# Design review: a minibinder for bile acid 7-alpha dehydratase

The target was bile acid 7-alpha dehydratase.

Target sequence: MLSLQEISDRIEIEDLMVRYSHAVDTQQWDLLDDVFTADAHIDYSAMGGASGGLPEIKKFLATVMPNFPAFQHLISNSSITVDGDTATGRTMCHNPMLLGGAEGQQNLMLCGLWYLDTFSRVDGAWRIARRVEEKSYMFLAATPGSQ

Starting binder sequence: MEKERKEIEEIFKDYSYEELAFFLIMNEDDELRDVYAEMLYNKIKKDKKKIKQMYELLKKYGLEKFLEKEINQ

A model of the two together, with the target as the first chain:
Amino acid sequence: MLSLQEISDRIEIEDLMVRYSHAVDTQQWDLLDDVFTADAHIDYSAMGGASGGLPEIKKFLATVMPNFPAFQHLISNSSITVDGDTATGRTMCHNPMLLGGAEGQQNLMLCGLWYLDTFSRVDGAWRIARRVEEKSYMFLAATPGSQ
Amino acid sequence: MEKERKEIEEIFKDYSYEELAFFLIMNEDDELRDVYAEMLYNKIKKDKKKIKQMYELLKKYGLEKFLEKEINQ
């Protein structure tokens, strides 16, 4: 039987995935301050993105994501191991992204990836301390009538 | 940038031309865009249909100049 603390820890860590997706998909970059530790290291390089601290990653996201007409991060199926005030996880992410196309046509980039995460409890709250992307697949599909 | 360029080329050598085009669109650094464009072109240079496809995709984002640089050598 999991203890009340273990149940709470797992629910809070899973909620970080939801809050991350909400922050990014709604382009509210300052909400990431409550998702990551202040000194977090984030590495998007396996999917062609930036790598660095939270300020650098917020700048990257704010610069790049508005250029895409639409996108979503579905983050789920976490495998989480909690050890006191730290935890590790491997979490699946499906991230379709629309790209602009000629004369109203759009292309869809289907991105599949994993987040390899380290979590820390800081001031009584769980945060992501390290996030590394691992590519699973990327596939460019055109909308009907695209050439 | 030469050491950085070689590291990027090794990391992404097995990525598809579509993935490289996506990375080119995502990146704001023109030197990195040059690297992705060179790698992209080297994968498609023998296929005129793919060159046209990628040119039109990049043109939508105002980035066709990076592929033009490779085409015109």
């Amino acid at each position: 039987m999991l203890s009340l603390q273990e149940i709470s820890d797992r629910i809070e860590i899973e909620d970080l995935m939801v809050r991350y997706s909400h922050a990014v998909d709604t382009q509210q970059w300052d909400l990431l301050d409550d998702v990551f530790t202040a000194d977090a290291h984030i590495d998007y390089s396996a999917m062609g993105g930036a790598s660095g601290g939270l300020p650098e990653i917020k700048k990257f996201l704010a610069t790049v994501m508005p250029n895409f007409p639409a996108f979503q991060h579905l983050i789920s199926n976490s495998s989480i191991t909690v050890d006191g005030d730290t935890a590790t996880g491997r979490t699946m992410c499906h991230n379709p992204m629309l790209l602009g196309g000629a004369e109203g046509q759009q292309n869809l980039m289907l991105c599949g990836l994993w987040y390899l995460d380290t979590f820390s409890r800081v001031d009584g709250a769980w945060r992501i301390a390290r996030r590394v992307e691992e590519k699973s697949y990327m596939f460019l599909a055109a909308t009907p009538g695209s050439q | 940038m030469e050491k950085e360029r070689k590291e990027i080329e090794e990391i992404f050598k097995d990525y598809s031309y579509e993935e490289l085009a996506f990375f080119l669109i995502m990146n704001e650094d023109d030197e990195l865009r040059d690297v992705y464009a060179e790698m992209l072109y080297n994968k498609i240079k023998k296929d005129k249909k793919k060159i046209k496809q990628m040119y039109e995709l990049l043109k939508k984002y105002g980035l066709e100049k990076f592929l033009e640089k490779e085409i015109n050598q």

Nothing was measured in the laboratory; all structures and effects on binding were computed.

## Trial 1

F12L/F22R/L57F was computed to be unfavorable against the starting design, which remained the running best. On binder helix 2, F22 had nestled among target F68, M97, L99, M109 and M138, while binder F12 and L57 had only grazed the surface. The variant could not be placed reliably. Putting a charged arginine into that hydrophobic patch was the likeliest cause, although the change was not tested alone.

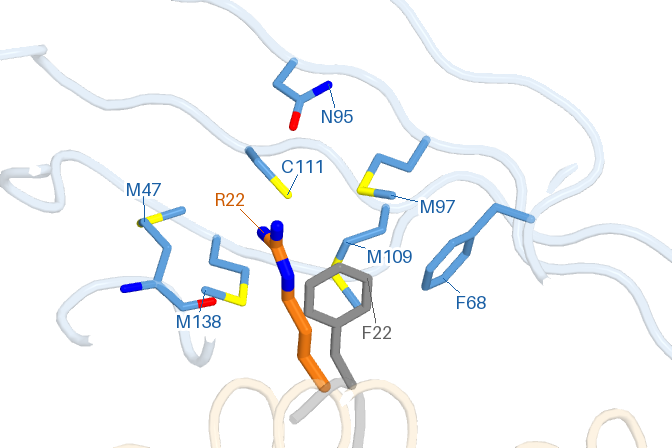
F22R near target F68, M97, M109 and M138, with the old side chain gray, the new one orange and target residues blue. Here and below, any dashes link polar atoms that lie close in one sampled model; only those that persist from model to model count as bonds in the text.

## Trial 2

I25R/M26I gave a predicted loss and was dropped. Both helix 2 residues had rested against target F68, and binder M26 had also reached target F60 and V64. No dependable binding arrangement emerged. Arginine may have suited this nonpolar surface poorly, or the branched isoleucine may have lacked methionine's reach.

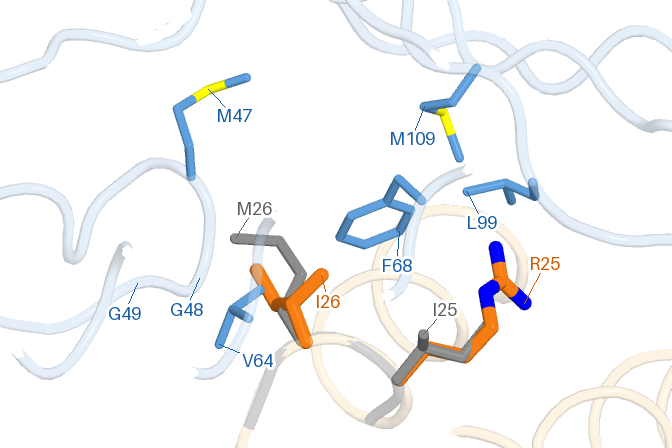
I25R/M26I laid onto the earlier design's pose, near target M47, V64 and F68.

## Trial 3

F22V/M26L made a poorer predicted binder than the running best. Binder F22 and M26 had together covered a hydrophobic stretch including target F60, F68, M97 and M109. The variant's position on the target was uncertain. Since both replacements were nonpolar, the result suggested that size and shape mattered as well, with valine filling much less space than a phenyl ring.

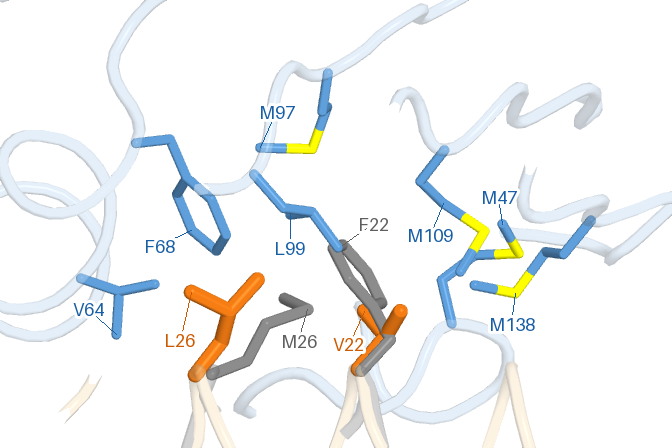
F22V/M26L superimposed on the earlier design's pose, beside target V64, F68, M97 and M109.

## Trial 4

With F22I/F23Y, the result was a predicted loss. Binder F22 had occupied the methionine-rich patch, and its helix 2 neighbor F23 had lain against target M47, G48 and M138. The new complex was too uncertain to interpret. Either removing the first ring or adding a polar hydroxyl to the second could have spoiled the fit.

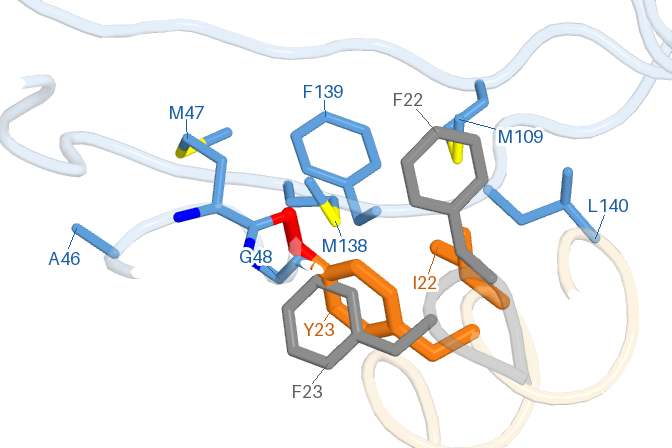
F22I/F23Y with target M47, G48, M109 and M138.

## Trial 5

Y15Q/M26W left predicted binding about the same and was not kept. In a binder loop, Y15 had hydrogen-bonded to the backbone of target A46 and leaned on K135; glutamine instead hydrogen-bonded to target K135.

Binder W26 retained methionine's partners, spread to target Y44, G48, G49, L61 and M65, and hydrogen-bonded to the backbone of target M47. Binder Y61 also traded target L99 for N67. There was evidently room for a large ring at position 26, but the wider contact brought no net benefit in this pairing.

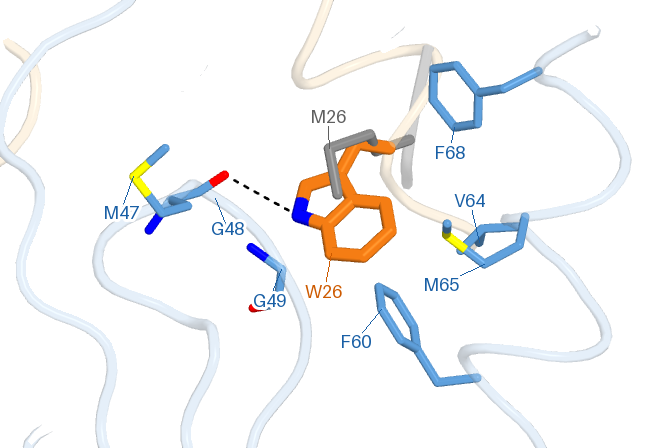
M26W among target M47, G48, F60, V64, M65 and F68.

## Trial 6

E28S/K60Q was computed to be roughly neutral, so the starting design stayed. Binder loop residue E28 had rested on target T63, which the shorter serine only brushed. On binder helix 4, K60 had contacted target G101, whereas glutamine lay against target G100 and hydrogen-bonded to the G101 backbone. These differences may have been minor or may have offset each other.

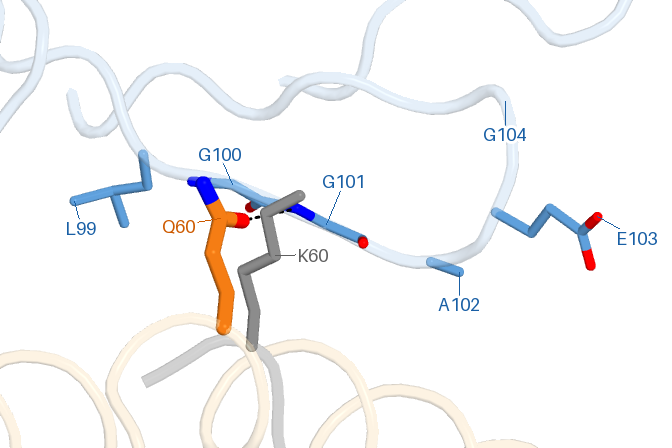
K60Q beside target G100, G101 and A102.

## Trial 7

A predicted loss followed from F23Y/E28Q. Binder F23 had contacted target M47, G48 and M138, and binder E28 had met target T63, but the variant had no trustworthy placement. F23Y had also been part of trial 4, which raised the suspicion that its hydroxyl fitted poorly against the methionines.

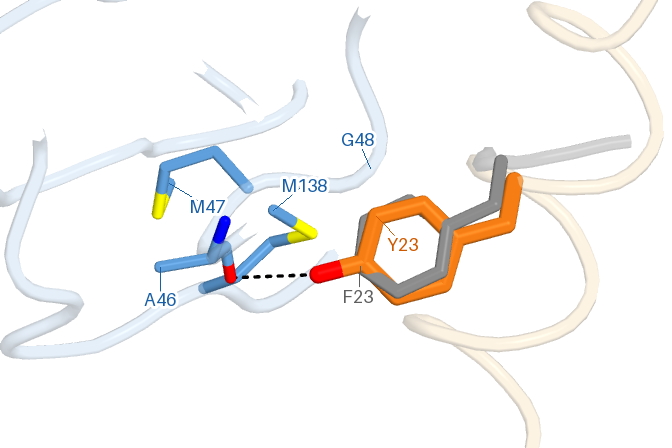
F23Y next to target A46, M47, G48 and M138.

## Trial 8

The charge reversals E18K/K60E were computed to be unfavorable. On binder helix 2, E18 had lain against target L140, while binder K60 had touched target G101. The variant's binding mode was unresolved. Neither original residue had formed a salt bridge with the target, so the contacts offered no clear explanation.

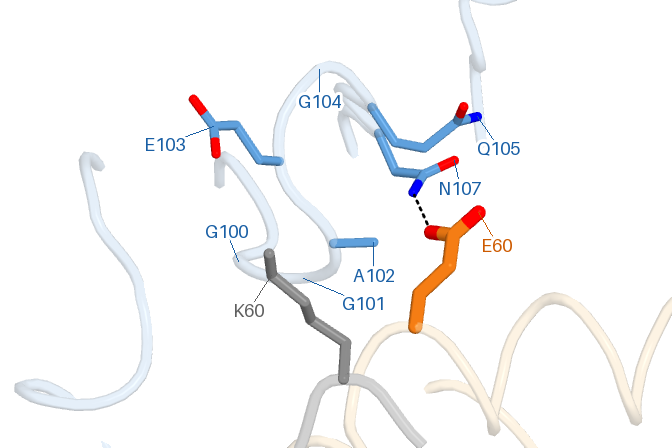
K60E near target G100, G101, A102 and E103.

## Trial 9

I11E/Y61F produced a predicted gain and became the running best. Position 11, on binder helix 1, had no persistent target contact before or after. On helix 4, Y61 had contacted target L99 and G100 and hydrogen-bonded to the G100 backbone. Phenylalanine gave up that bond and settled against target N67, F68 and L99. Better nonpolar packing plausibly outweighed the lost bond, though an indirect contribution from I11E could not be excluded.

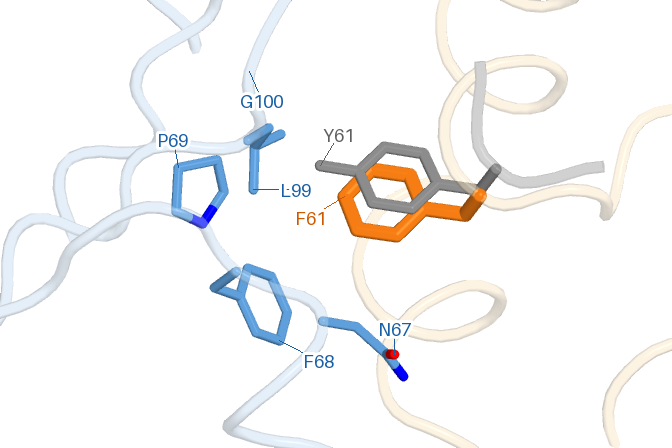
Y61F with target N67, F68, L99 and G100.

## Trial 10

Against the new running best, E19Q/N27I brought a large predicted loss. Binder E19, on helix 2, had formed a salt bridge with target K135 and touched M138; binder loop residue N27 had merely skimmed target G48. No reliable complex was obtained. Glutamine is close to glutamate in size but uncharged, making the missing charge pair the leading suspect.

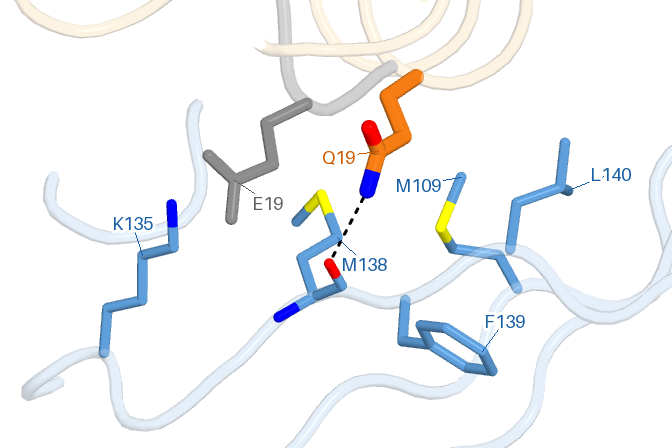
E19Q near target K135, M138 and L140.

## Trial 11

E19R/M26F was computed to be strongly unfavorable. Binder E19 had paired with target K135, and binder M26 had fitted against target G48, F60, V64 and F68. The variant could not be positioned with confidence. Because an even larger ring had been tolerated at position 26 in trial 5, repulsion between arginine and the target lysine seemed likelier than simple crowding.

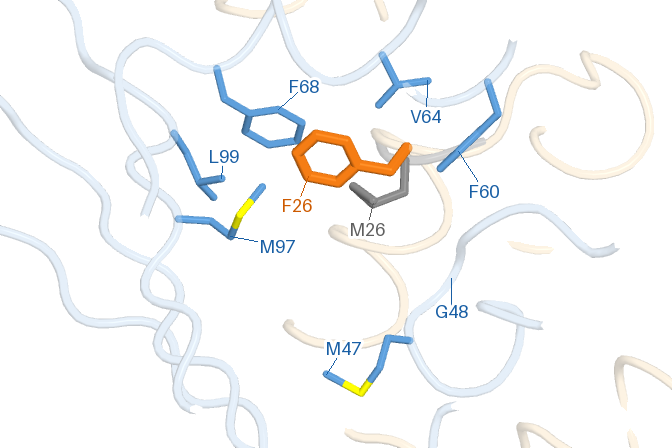
M26F laid onto the earlier design's pose, among target G48, F60, V64 and F68.

## Trial 12

E19Q/M26T yielded a far poorer predicted binder. It removed the charge facing target K135 and put a short, polar side chain where methionine had reached target F60, V64 and F68. Both changes could have hurt, and without a credible bound structure their effects could not be traced.

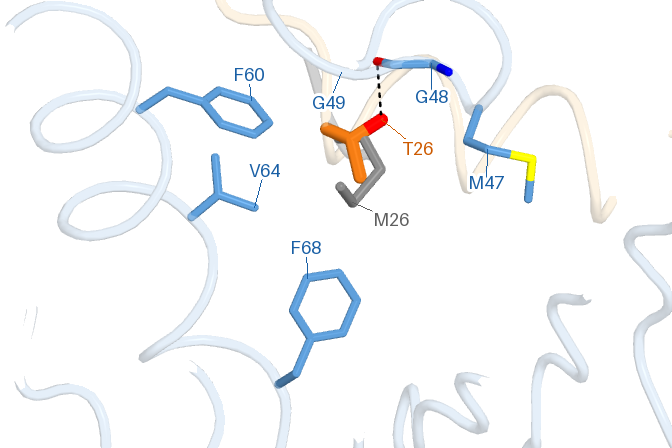
M26T facing target G48, F60, V64 and F68.

## Trial 13

For Y15F/E18K/F23Y, the predicted loss was large. In the running best, binder Y15 had hydrogen-bonded to the backbone of target A46, while binder E18 and F23 had met the target around L140 and M47, respectively. The new contacts could not be established. E18K and F23Y had each appeared in earlier losses, so the missing hydroxyl at position 15 could not be singled out.

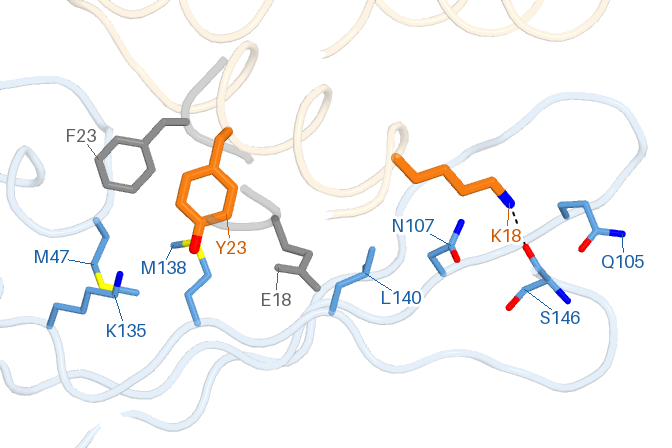
E18K/F23Y with target M47, K135, M138 and L140.

## Trial 14

Y15W/E28K was computed to be highly unfavorable. Binder Y15 had engaged target A46 and K135, and binder E28 had lain along target T63 and V64. The variant found no well-defined seat. Tryptophan may have been too bulky for its site, or lysine poorly suited to position 28, but the old contacts did not settle which.

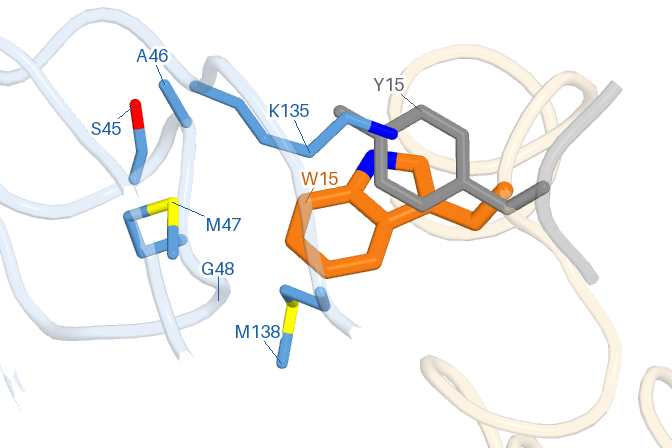
Y15W beside target S45, A46 and K135.

## Trial 15

E18D/K60S made a better predicted binder and was carried forward. Binder D18 kept the contact with target L140, added F139 and hydrogen-bonded to the L140 backbone. Binder S60 sat against target G100, whereas lysine had reached G101 and A102. Elsewhere, binder Q53 gained a hydrogen bond to target N107, and binder E56 met target A102. The shorter side chains may have let helices 2 and 4 sit more snugly, though neither change was isolated.

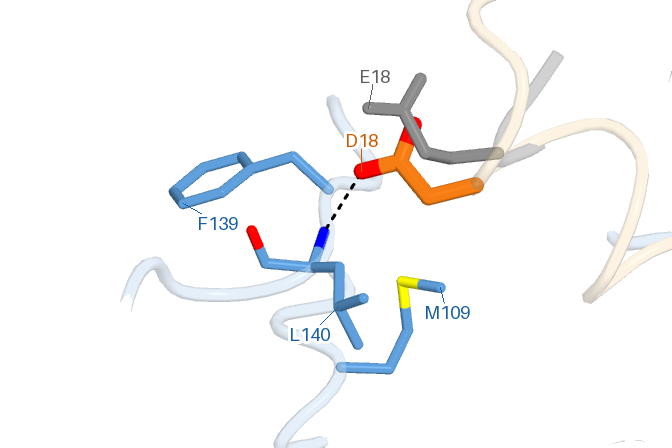
E18D next to target M109, F139 and L140.

## Trial 16

E19D/F22Y led to a large predicted loss. Binder E19 had supplied the salt bridge to target K135, and binder F22 had been surrounded by target F68, M97, M109, C111 and M138. The variant's placement was unreliable despite the conservative chemistry. Aspartate may have fallen short of the lysine, or the tyrosine hydroxyl may have been costly to bury.

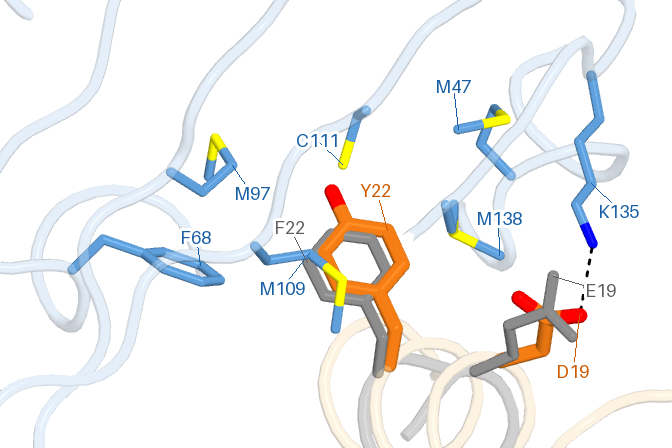
E19D/F22Y among target F68, M97, M109, K135 and M138.

## Trial 17

L32V/R33K was computed to be favorable and joined the running best. Neither position, both on binder helix 3, made lasting contact with the target before or after. Binder L57 gained contact with target N107, while binder F22 lost target C111. An adjustment within the binder's fold was possible, but the contacts did not explain the gain.

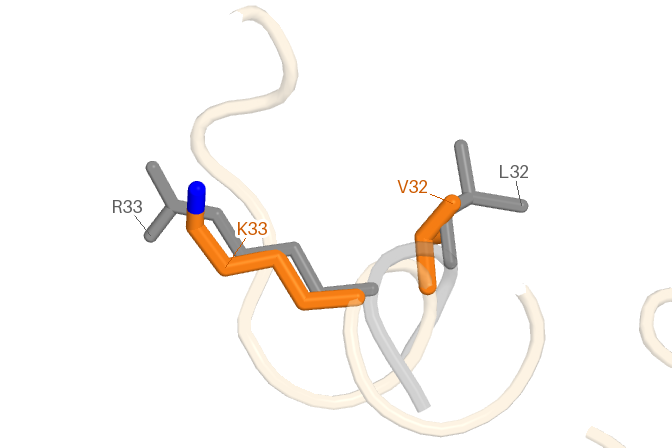
L32V/R33K, with no target residue close enough to be drawn.

## Trial 18

E28L/Q53F/E56D gave a predicted gain, and all three changes were kept. In the binder loop, E28 had by now been touching target F60; leucine covered both F60 and T63. On binder helix 4, Q53 no longer had a steady partner, whereas phenylalanine lay against target N107 and L140. Binder D56 preserved the contact with target A102, and binder L57 lost target N107. Added nonpolar coverage at positions 28 and 53 was a reasonable explanation, though the credit belonged to the set.

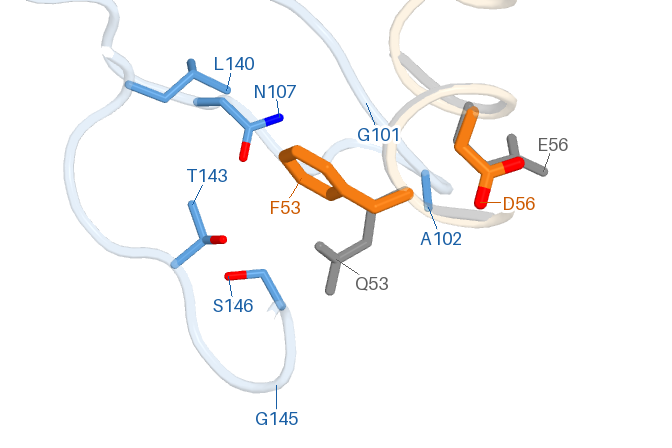
Q53F/E56D near target A102, N107 and L140.

## Trial 19

M26L/F61W resulted in a poorer predicted binder and was set aside. Binder L26 kept target G48 and F68 but lost F60 and V64. Binder W61 retained target N67, F68 and L99 and added a hydrogen bond to the L99 backbone. Binder F22 and L28 gained target L99 and V64, respectively, and binder S60 shifted from target G100 to G101. Leucine's shorter reach may have outweighed these additions, although tryptophan could have carried its own cost.

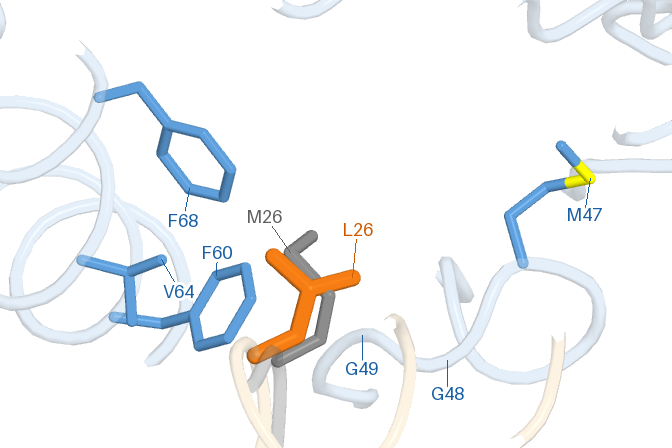
M26L with target G48, F60, V64 and F68.

## The final design

The best design overall came from trial 18 and carried I11E/E18D/E28L/L32V/R33K/Q53F/E56D/K60S/Y61F. It was a far better predicted binder than the start, with a confidently modelled interface.

Final binder sequence: MEKERKEIEEEFKDYSYDELAFFLIMNLDDEVKDVYAEMLYNKIKKDKKKIKFMYDLLKSFGLEKFLEKEINQ

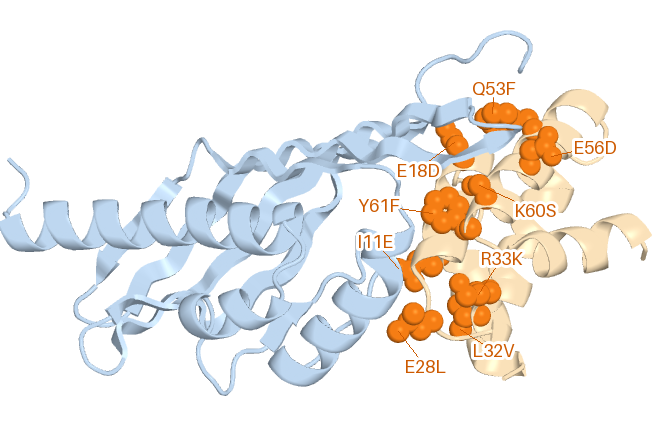
The whole final complex, with the target pale blue, the binder pale orange and side chains that differ from the start as orange spheres.

## What the target wanted from a binder

The predictions favored a hydrophobic face on binder helix 2: phenylalanine at 22 against target F68, M97, M109 and M138, phenylalanine at 23 against target M47, G48 and M138, and isoleucine at 25 against target F68. Position 26 appeared to need a nonpolar side chain long enough to reach target F60 and V64. Methionine served, and tryptophan was tolerated.

Beside that face, they favored glutamate at 19 for the salt bridge with target K135, which binder Y15 also hydrogen-bonded to in the final design, and aspartate at 18 for the backbone of target L140. The preferred combinations extended the interface with binder L28 on target F60 and T63, binder F53 on target N107 and L140, and binder F61 on target N67, F68 and L99. Short polar side chains at 56 and 60 suited target A102 and G100.

The predictions argued against replacing binder E19 or F22, even conservatively, and against tyrosine at 23, lysine at 18, or isoleucine, leucine or threonine at 26. Arginine at 25, tryptophan at 15 or 61, phenylalanine at 26 and lysine at 28 were suspect on thinner evidence. Every trial combined changes, so each of these single-position preferences remained an inference.